The target is a transglutaminase domain-containing protein from an unclassified Ruminococcus.

Target sequence: MRYSYVKDYHNYVSDDNNHKLVKQLADEIKSLCDQCGYGESETIRETANFVQSIEYVDDMTSTGYTDFPKYPLETLYDQCGDCEDSSILLGALLKELGYGCIFIELPEHVAIGVKATEDAPGTYYDYNGSHYLYIETTNSGWDIGTLPDDFNEEKAKIYDVW

Starting minibinder: DPEDFFLEAMEKLLEEAEEAFEDDDDVSDSDRIIFKLIEALLDFYEENEEDFEDFYEERMERHERRRQ

Predicted structure:
């Protein structure tokens, strides 16, 4: 089944075929973070770090002819993807870890927002009475709460991850 | 074969990480975690190899249907 609109991306996250791998990976993230004495903020950071480390590849440079997002299993198998692929993967991992999150759609771009306290620093979005910090899911080095300058003052559309 | 390419790429990443650890006694916690997750992925795909061949065939069939 394929879905090209962000409003339908929750179907990639909730797909049963990916669950075994995503759950196992999320459990490993939690275990490693617990061994470091990490709390929620650090665990979210390390989850984002992992997803950000996956190589960014535009659809035109992959061997596929598809114009739809990848399932988490596909992104992990290919070890590459674009912003929609990495956002879906991060959303799936955060869901398994028990952290609230949203999809944030910007002009020709999509990212993740993770539920945080209202005093958490950074770019945030309010959705259904909760506060979400922006996470850029592509490329290493983006801090939680940092919005790329290209999107300053752009309006965002918000969607459920699951 | 896409599965063979994936396994070769992951083994190369693990080899590079092992060399970095040998040259630096104090690898960051973040790098260590990423390395461990890559190991877990490789183990998972190797132990479930047959499942991923079926998955990959289905993915390729979806792409072929779109082109036709």
């Amino acid at each position: 089944m394929r879905y090209s609109y962000v409003k339908d991306y929750h179907n990639y996250v909730s797909d049963d075929n990916n669950h075994k791998l995503v759950k196992q990976l999320a459990d490993e993230i939690k275990s490693l973070c617990d061994q470091c004495g990490y709390g929620e903020s650090e665990t979210i950071r390390e989850t984002a770090n992992f997803v950000q480390s996956i190589e960014y590849v535009d659809d035109m440079t992959s061997t596929g002819y598809t114009d739809f997002p990848k399932y988490p299993l596909e992104t992990l198998y290919d070890q590459c993807g674009d912003c929609e692929d990495s956002s879906i993967l991060l959303g799936a991992l955060l869901k398994e870890l028990g952290y609230g999150c949203i999809f944030i759609e910007l002009p020709e771009h999509v990212a993740i927002g993770v539920k945080a306290t209202e005093d958490a620093p950074g770019t945030y979005y309010d959705y259904n009475g909760s506060h979400y910090l922006y996470i850029e899911t592509t490329n290493s080095g983006w801090d939680i709460g940092t919005l790329p300058d290209d999107f300053n003052e752009e309006k965002a559309k918000i969607y459920d991850v699951w | 074969d896409p599965e063979d390419f994936f396994l070769e790429a992951m083994e190369k990443l693990l080899e590079e990480a092992e060399e970095a650890f040998e040259d630096d006694d104090d690898v960051s916690d973040s790098d260590r975690i990423i390395f461990k997750l890559i190991e877990a992925l490789l183990d998972f795909y190797e132990e479930n190899e047959e499942d991923f061949e079926d998955f990959y065939e289905e993915r390729m069939e979806r792409h072929e249907r779109r082109r036709q």

All structures and effects on binding here are computer predictions, not measurements.

Step 1 makes two changes in the binder's second helix, Ile33→Val and Leu41→Phe. Ile33 rests on target Leu32 and Glu46, and Leu41 on a greasy patch of target Leu21, Leu25, Phe50 and Leu76. Predicted binding is severely impaired. The variant has no reliable placement, so contacts can't tell us which change is responsible.

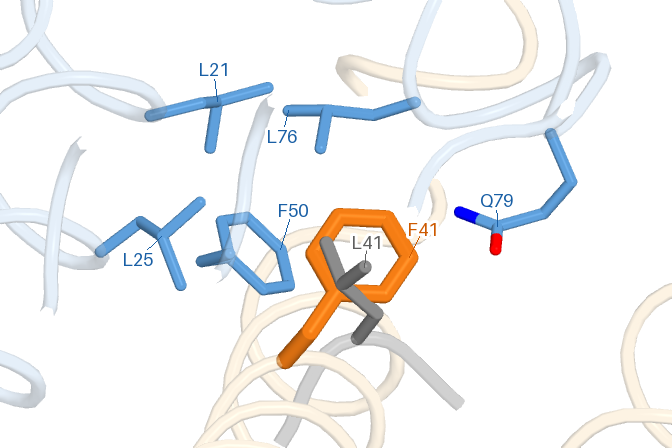
Leu41→Phe beside target Leu21, Leu25, Phe50 and Leu76, with the old side chain gray, the new one orange and target residues blue. Here and below, any dashes link polar atoms that lie close in one sampled model; a bond that most other predictions lack is treated as absent in the text.

Step 2 pairs Leu41→Pro, at that same patch, with Phe44→Ile, where the ring lies against target Lys20, Leu21 and Gln24. I'd call this a heavy loser for predicted binding. Again no trustworthy complex emerges. Proline lacks a backbone NH and may disrupt the helix.

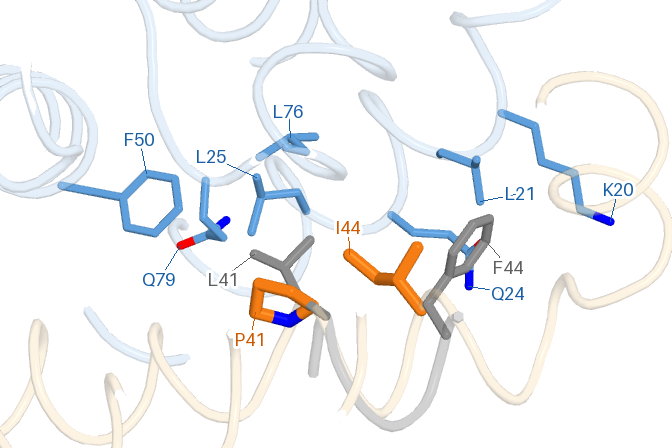
Phe44→Ile and Leu41→Pro near target Lys20, Leu21, Gln24 and Leu25.

Step 3 combines Phe44→Val with Phe52→Tyr and Arg66→Glu in the third helix. Phe52 touches target Leu73, while Arg66 pairs with target Asp67 and leans on Phe68. The way I see it, this is a predicted loss for binding. Tyr52 adds target Leu21, but Val44 no longer reaches Lys20, and Glu66 holds no partner. Swapping a salt bridge for like charges probably contributes.

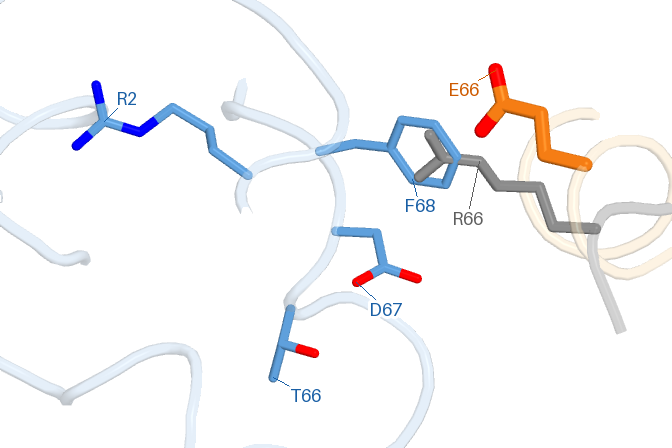
Arg66→Glu with target Asp67 and Phe68.

Step 4 tries Leu41→Trp at the greasy patch, Phe55→Arg and Arg62→Val. Phe55 sits on target Leu73 and Glu74, and Arg62 touches target Phe68 and forms a salt bridge with Glu74. Computationally, binding comes out about unchanged, and the parent sequence stays. Trp41 shifts toward target Leu73 and Tyr77 and hydrogen bonds to the Leu76 backbone. Arg55 bonds to the target's Asn17 backbone, while Val62 loses touch. Gains may offset losses, and evidently a large ring can fit at 41.

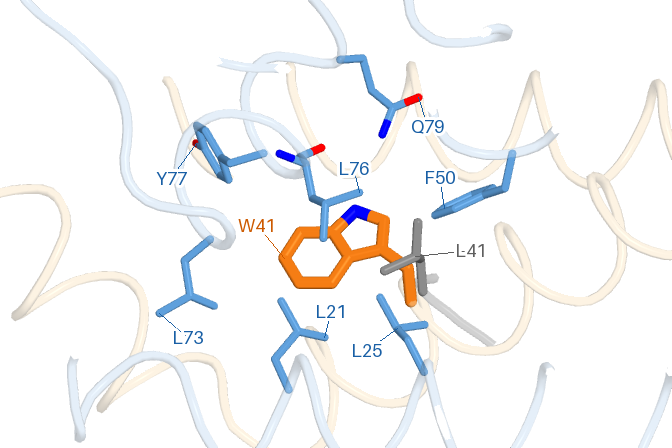
Leu41→Trp among target Leu21, Leu73, Leu76 and Tyr77.

Step 5 brings Ser30→Thr and Phe55→Met. Ser30, early in the second helix, hydrogen bonds to target Glu46 and Asn49, and Phe55 covers target Leu73 and Glu74. The computed verdict is improved binding, so this becomes the parent sequence. Thr30 keeps both bonds and also nestles against Asn49, plausibly through its extra methyl. Flexible Met55 keeps the ring's partners. Binder Asp51 gains a salt bridge to target Lys20, although binder Tyr45 loses its bonds to the target backbone. The credit can't be divided.

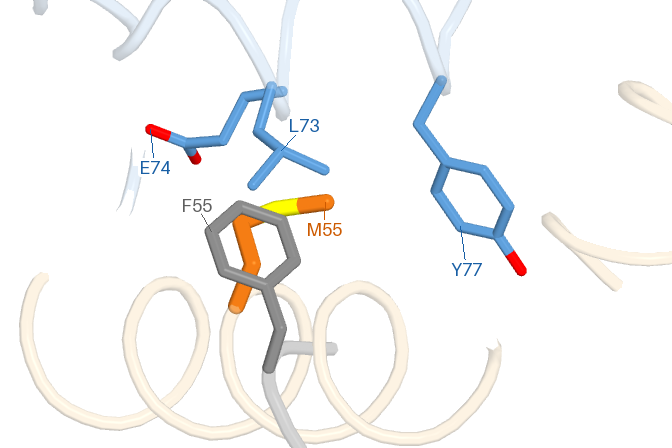
Phe55→Met beside target Leu73, Glu74 and Tyr77.

Step 6 is Phe6→Trp with Arg66→Phe. Phe6, in the first helix, rests on target Tyr77. Arg66 now bonds to the backbone of target Arg2 and Tyr3 and touches Tyr3 and Tyr65. The predicted outcome is a loss of affinity. Trp6 only grazes Tyr77 and Asp78. Phe66 lies along the target loop at Tyr65, Asp67 and Phe68, but cannot donate arginine's hydrogen bonds. Either could be costly.

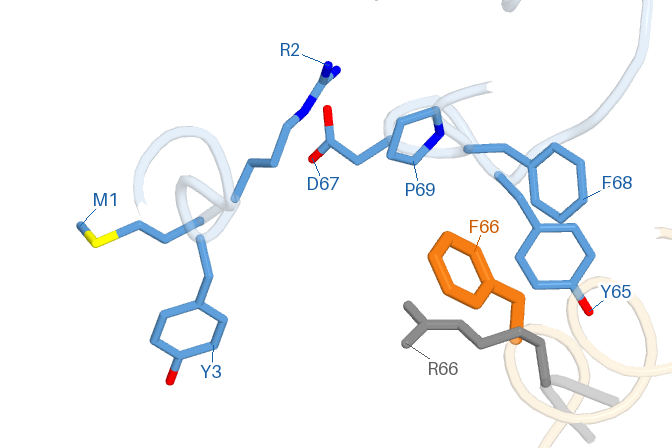
Arg66→Phe near target Arg2, Tyr3, Tyr65, Asp67 and Phe68.

Step 7 makes Met10→Ile, where methionine touches target Gln79, and Tyr45→Phe, where tyrosine touches target Tyr77. Modelled binding is impaired. Phe45 adds target Leu21 and Leu76, but Ile10 hardly reaches Gln79, and binder Asp51 loses its salt bridge. Extra hydrophobic contact apparently doesn't make up for losses elsewhere.

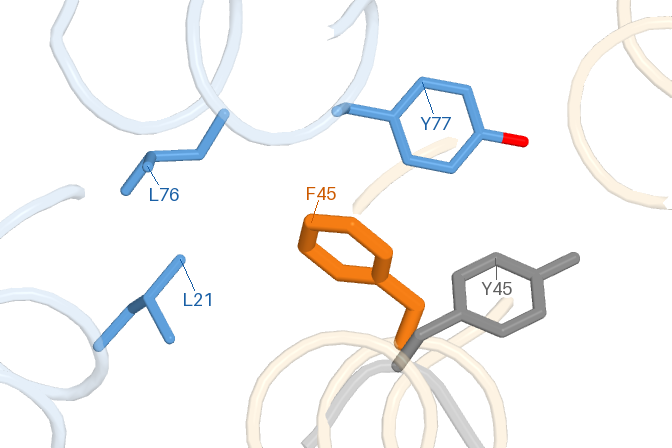
Tyr45→Phe with target Leu21, Leu76 and Tyr77.

Step 8 tests Leu37→Met and Leu41→Met. Leu37 lies against target Glu28, Ile29, Leu32 and Phe50, and Leu41 now against target Leu21 and Leu76. I'd call the pair a loser for predicted binding. Both methionines reach target Leu25, but Met37 gives up Leu32 and Met41 gives up Leu21. Binder Ile34 also leaves target Phe50. Two flexible side chains a turn apart may fit less snugly.

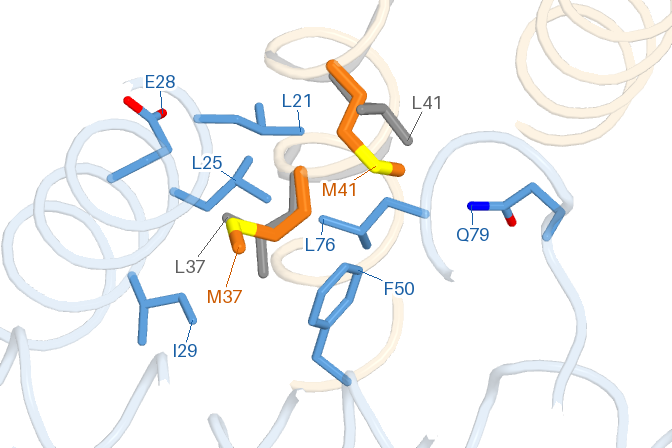
Leu37→Met and Leu41→Met against target Leu21, Leu25, Ile29 and Phe50.

Step 9 combines Phe6→Leu and Phe52→Tyr. Both original rings touch target Tyr77, and Phe52 also touches Leu73. As I read the prediction, this is a loss for binding. Both replacements keep those partners, and Tyr52 adds target Leu21, so local contacts don't explain it. Farther away, binder Asp51 again loses its salt bridge.

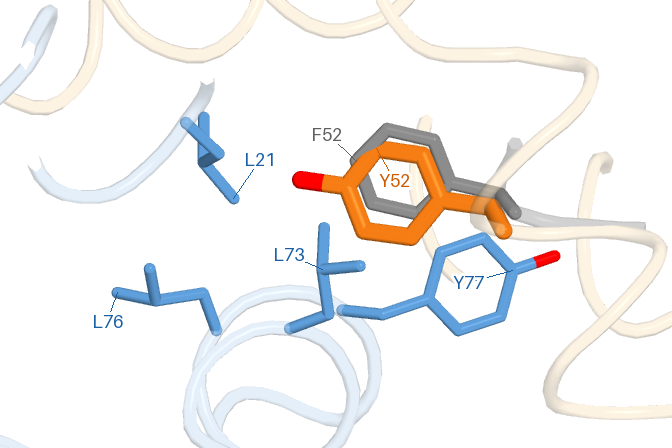
Phe52→Tyr beside target Leu21, Leu73 and Tyr77.

Step 10 introduces Met10→Asn, Leu13→Thr and Ile33→Trp. Met10 touches target Gln79, Leu13 just brushes it, and Ile33 sits on target Leu32 and Glu46. Binding is predicted to weaken sharply, and no dependable arrangement is found. Asparagine and threonine are poorer helix formers and tryptophan is bulky, but these are only possible causes.

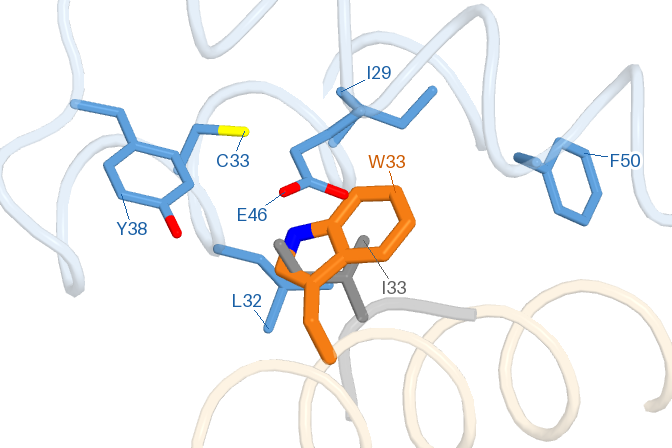
Ile33→Trp, with the variant overlaid on the parent's pose, near target Leu32, Cys33, Tyr38 and Glu46.

Step 11 pairs Leu13→Arg, at the edge of target Gln79, with Leu37→Met, over target Glu28, Ile29, Leu32 and Phe50. The modelled verdict is improved binding, and both changes enter the parent sequence. Arg13 hydrogen bonds to target Ser53 and Gln79, which suggests this spot suits a long polar side chain. Met37 keeps all of leucine's partners and adds target Leu25. Unlike in step 8, binder Leu41 is retained, so methionine's value at 37 may depend on its neighbors.

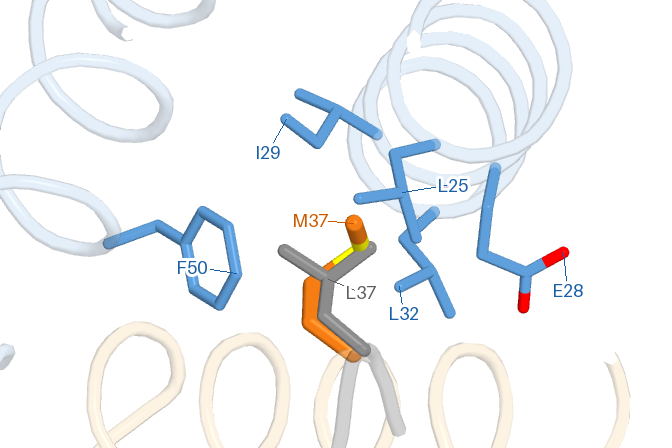
Leu37→Met among target Leu25, Glu28, Ile29, Leu32 and Phe50.

Step 12 makes Phe44→Pro and Asp51→Gly. Phe44 covers target Lys20, Leu21 and Gln24, and Asp51, in the third helix, pairs with that same lysine. The predicted outcome is a large loss of affinity. Pro44 touches only Leu21, and Gly51 has no steady contact. Both positions thus let go of Lys20, and both new residues probably destabilize their helices.

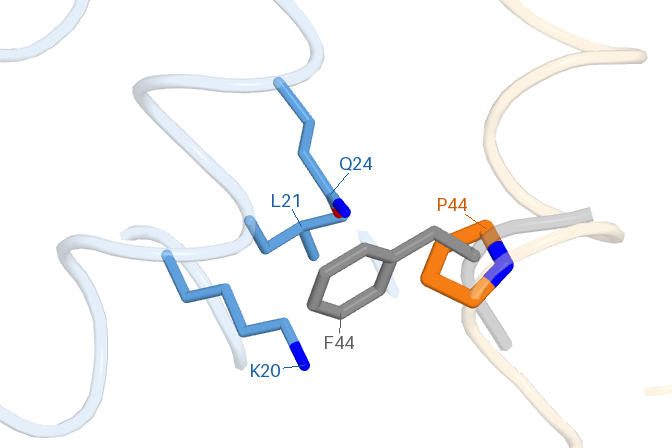
Phe44→Pro with target Lys20, Leu21 and Gln24.

Step 13 combines Met10→Ile, Ala17→Tyr and Glu58→Arg. Met10 touches target Gln79, Ala17 has no lasting target contact, and Glu58 skims target Tyr71. Predicted binding is improved, and all three changes carry forward. Ile10 sits against Gln79 this time, Tyr17 stays off the target, and Arg58 reaches target Asn17. Binder Arg13 adds a bond to the target's Ser53 backbone. Arginine's reach at 58 may help, as may its charge near a target face bearing Glu74 and Asp78, but no change is isolated.

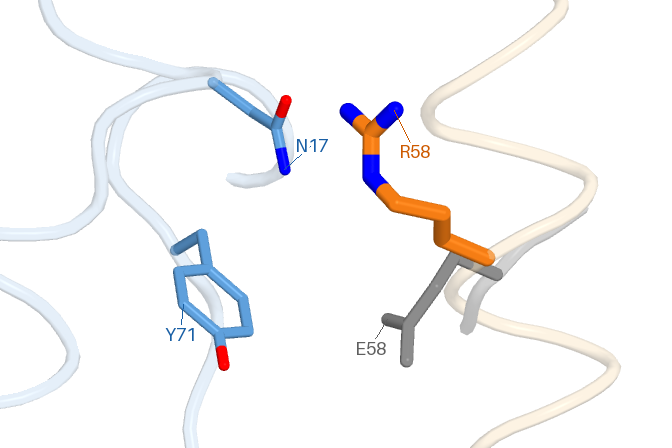
Glu58→Arg near target Asn17 and Tyr71.

Step 14 tries Ile33→Tyr, over target Leu32 and Glu46, and His63→Asp, where histidine lies against target Tyr65 and Phe68. I'd call this a loser for computed binding. Tyr33 adds target Cys33, but nearby binder Asp29 loses target Cys36 and Tyr38, perhaps nudged away by the ring. Asp63 loses both aromatic partners, probably being too short and charged for them.

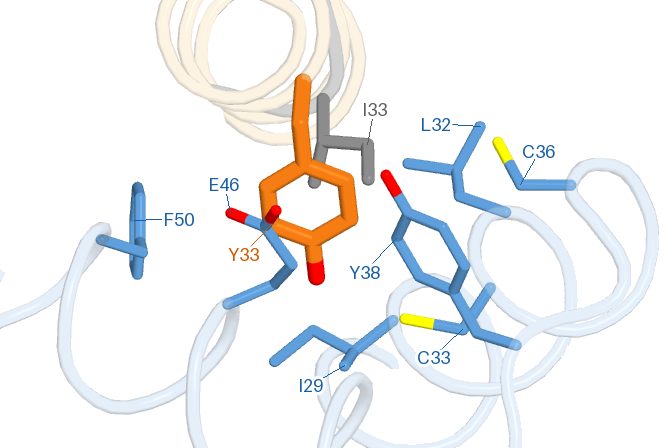
Ile33→Tyr among target Leu32, Cys33, Cys36, Tyr38 and Glu46.

Step 15 changes Asp23→Ser in the first helix and Glu49→Leu in the third, where neither residue has a steady target contact. To me, this is a non-event for predicted binding, and the parent sequence stays. The replacements also stay off the target, which likely explains it, although binder Arg59 loses its salt bridge to target Glu74.

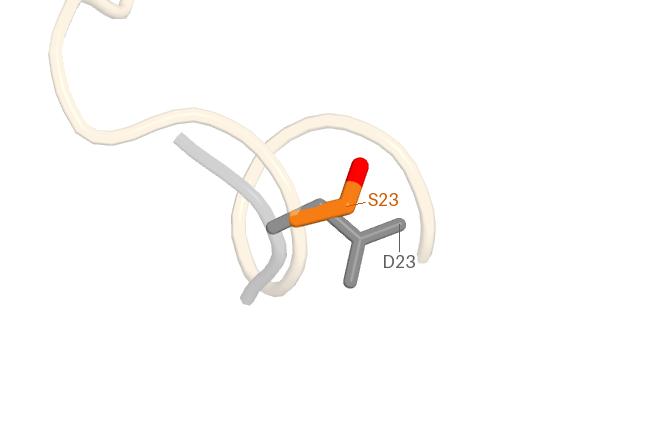
Asp23→Ser, with no target residue close enough to draw.

Step 16 makes Pro2→Trp, Asp26→Gly and Ile38→Leu. Pro2 rests on target Tyr77, while Asp26, in a loop, and Ile38 have no regular target partner. Binding is predicted to stay about the same, so none is kept. Trp2 stays on Tyr77 and bonds to it through its own backbone, Gly26 remains unengaged, and Leu38 only grazes target Phe50 and Gln79. These look like tolerant, peripheral positions.

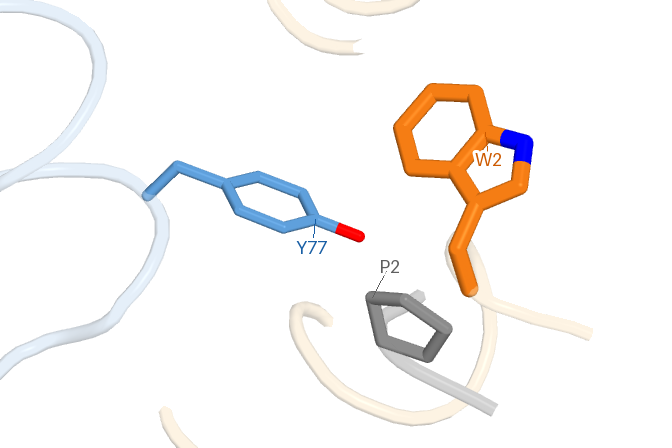
Pro2→Trp beside target Tyr77.

The best design overall comes from step 13 and is predicted to bind far better than the start, with a confidently modelled interface. It carries Met10→Ile, Leu13→Arg, Ala17→Tyr, Ser30→Thr, Leu37→Met, Phe55→Met and Glu58→Arg.

Final sequence: DPEDFFLEAIEKRLEEYEEAFEDDDDVSDTDRIIFKMIEALLDFYEENEEDFEDMYERRMERHERRRQ

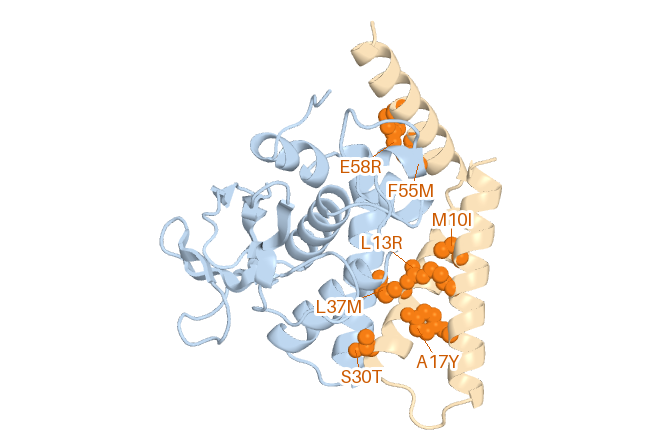
The final complex, with the target pale blue, the binder pale orange and side chains that differ from the start as orange spheres.

The predictions favor a hydrophobic stripe of binder Ile33, Met37, Leu41 and Phe44 along the target helix bearing Leu21, Leu25 and Leu32. Binder Phe6, Tyr45, Phe52 and Met55 gather around target Tyr77 and Leu73. Around that core they favor matched polar groups: binder Thr30 for target Glu46 and Asn49, a long hydrogen bond donor at 13 for target Ser53 and Gln79, an acid at 51 for target Lys20, and arginines at 59 and 62 by target Glu74. Binder His63 and Arg66 cover the target loop around Phe68.

Since changes always came in groups, the warnings are tentative. The predictions argue against proline or glycine in the contacting helices, smaller residues at 44, acids at 63 or 66, and replacing Phe6, Ile33 or Phe52, while binder positions 2, 23, 26, 38 and 49 appear to leave room for variation.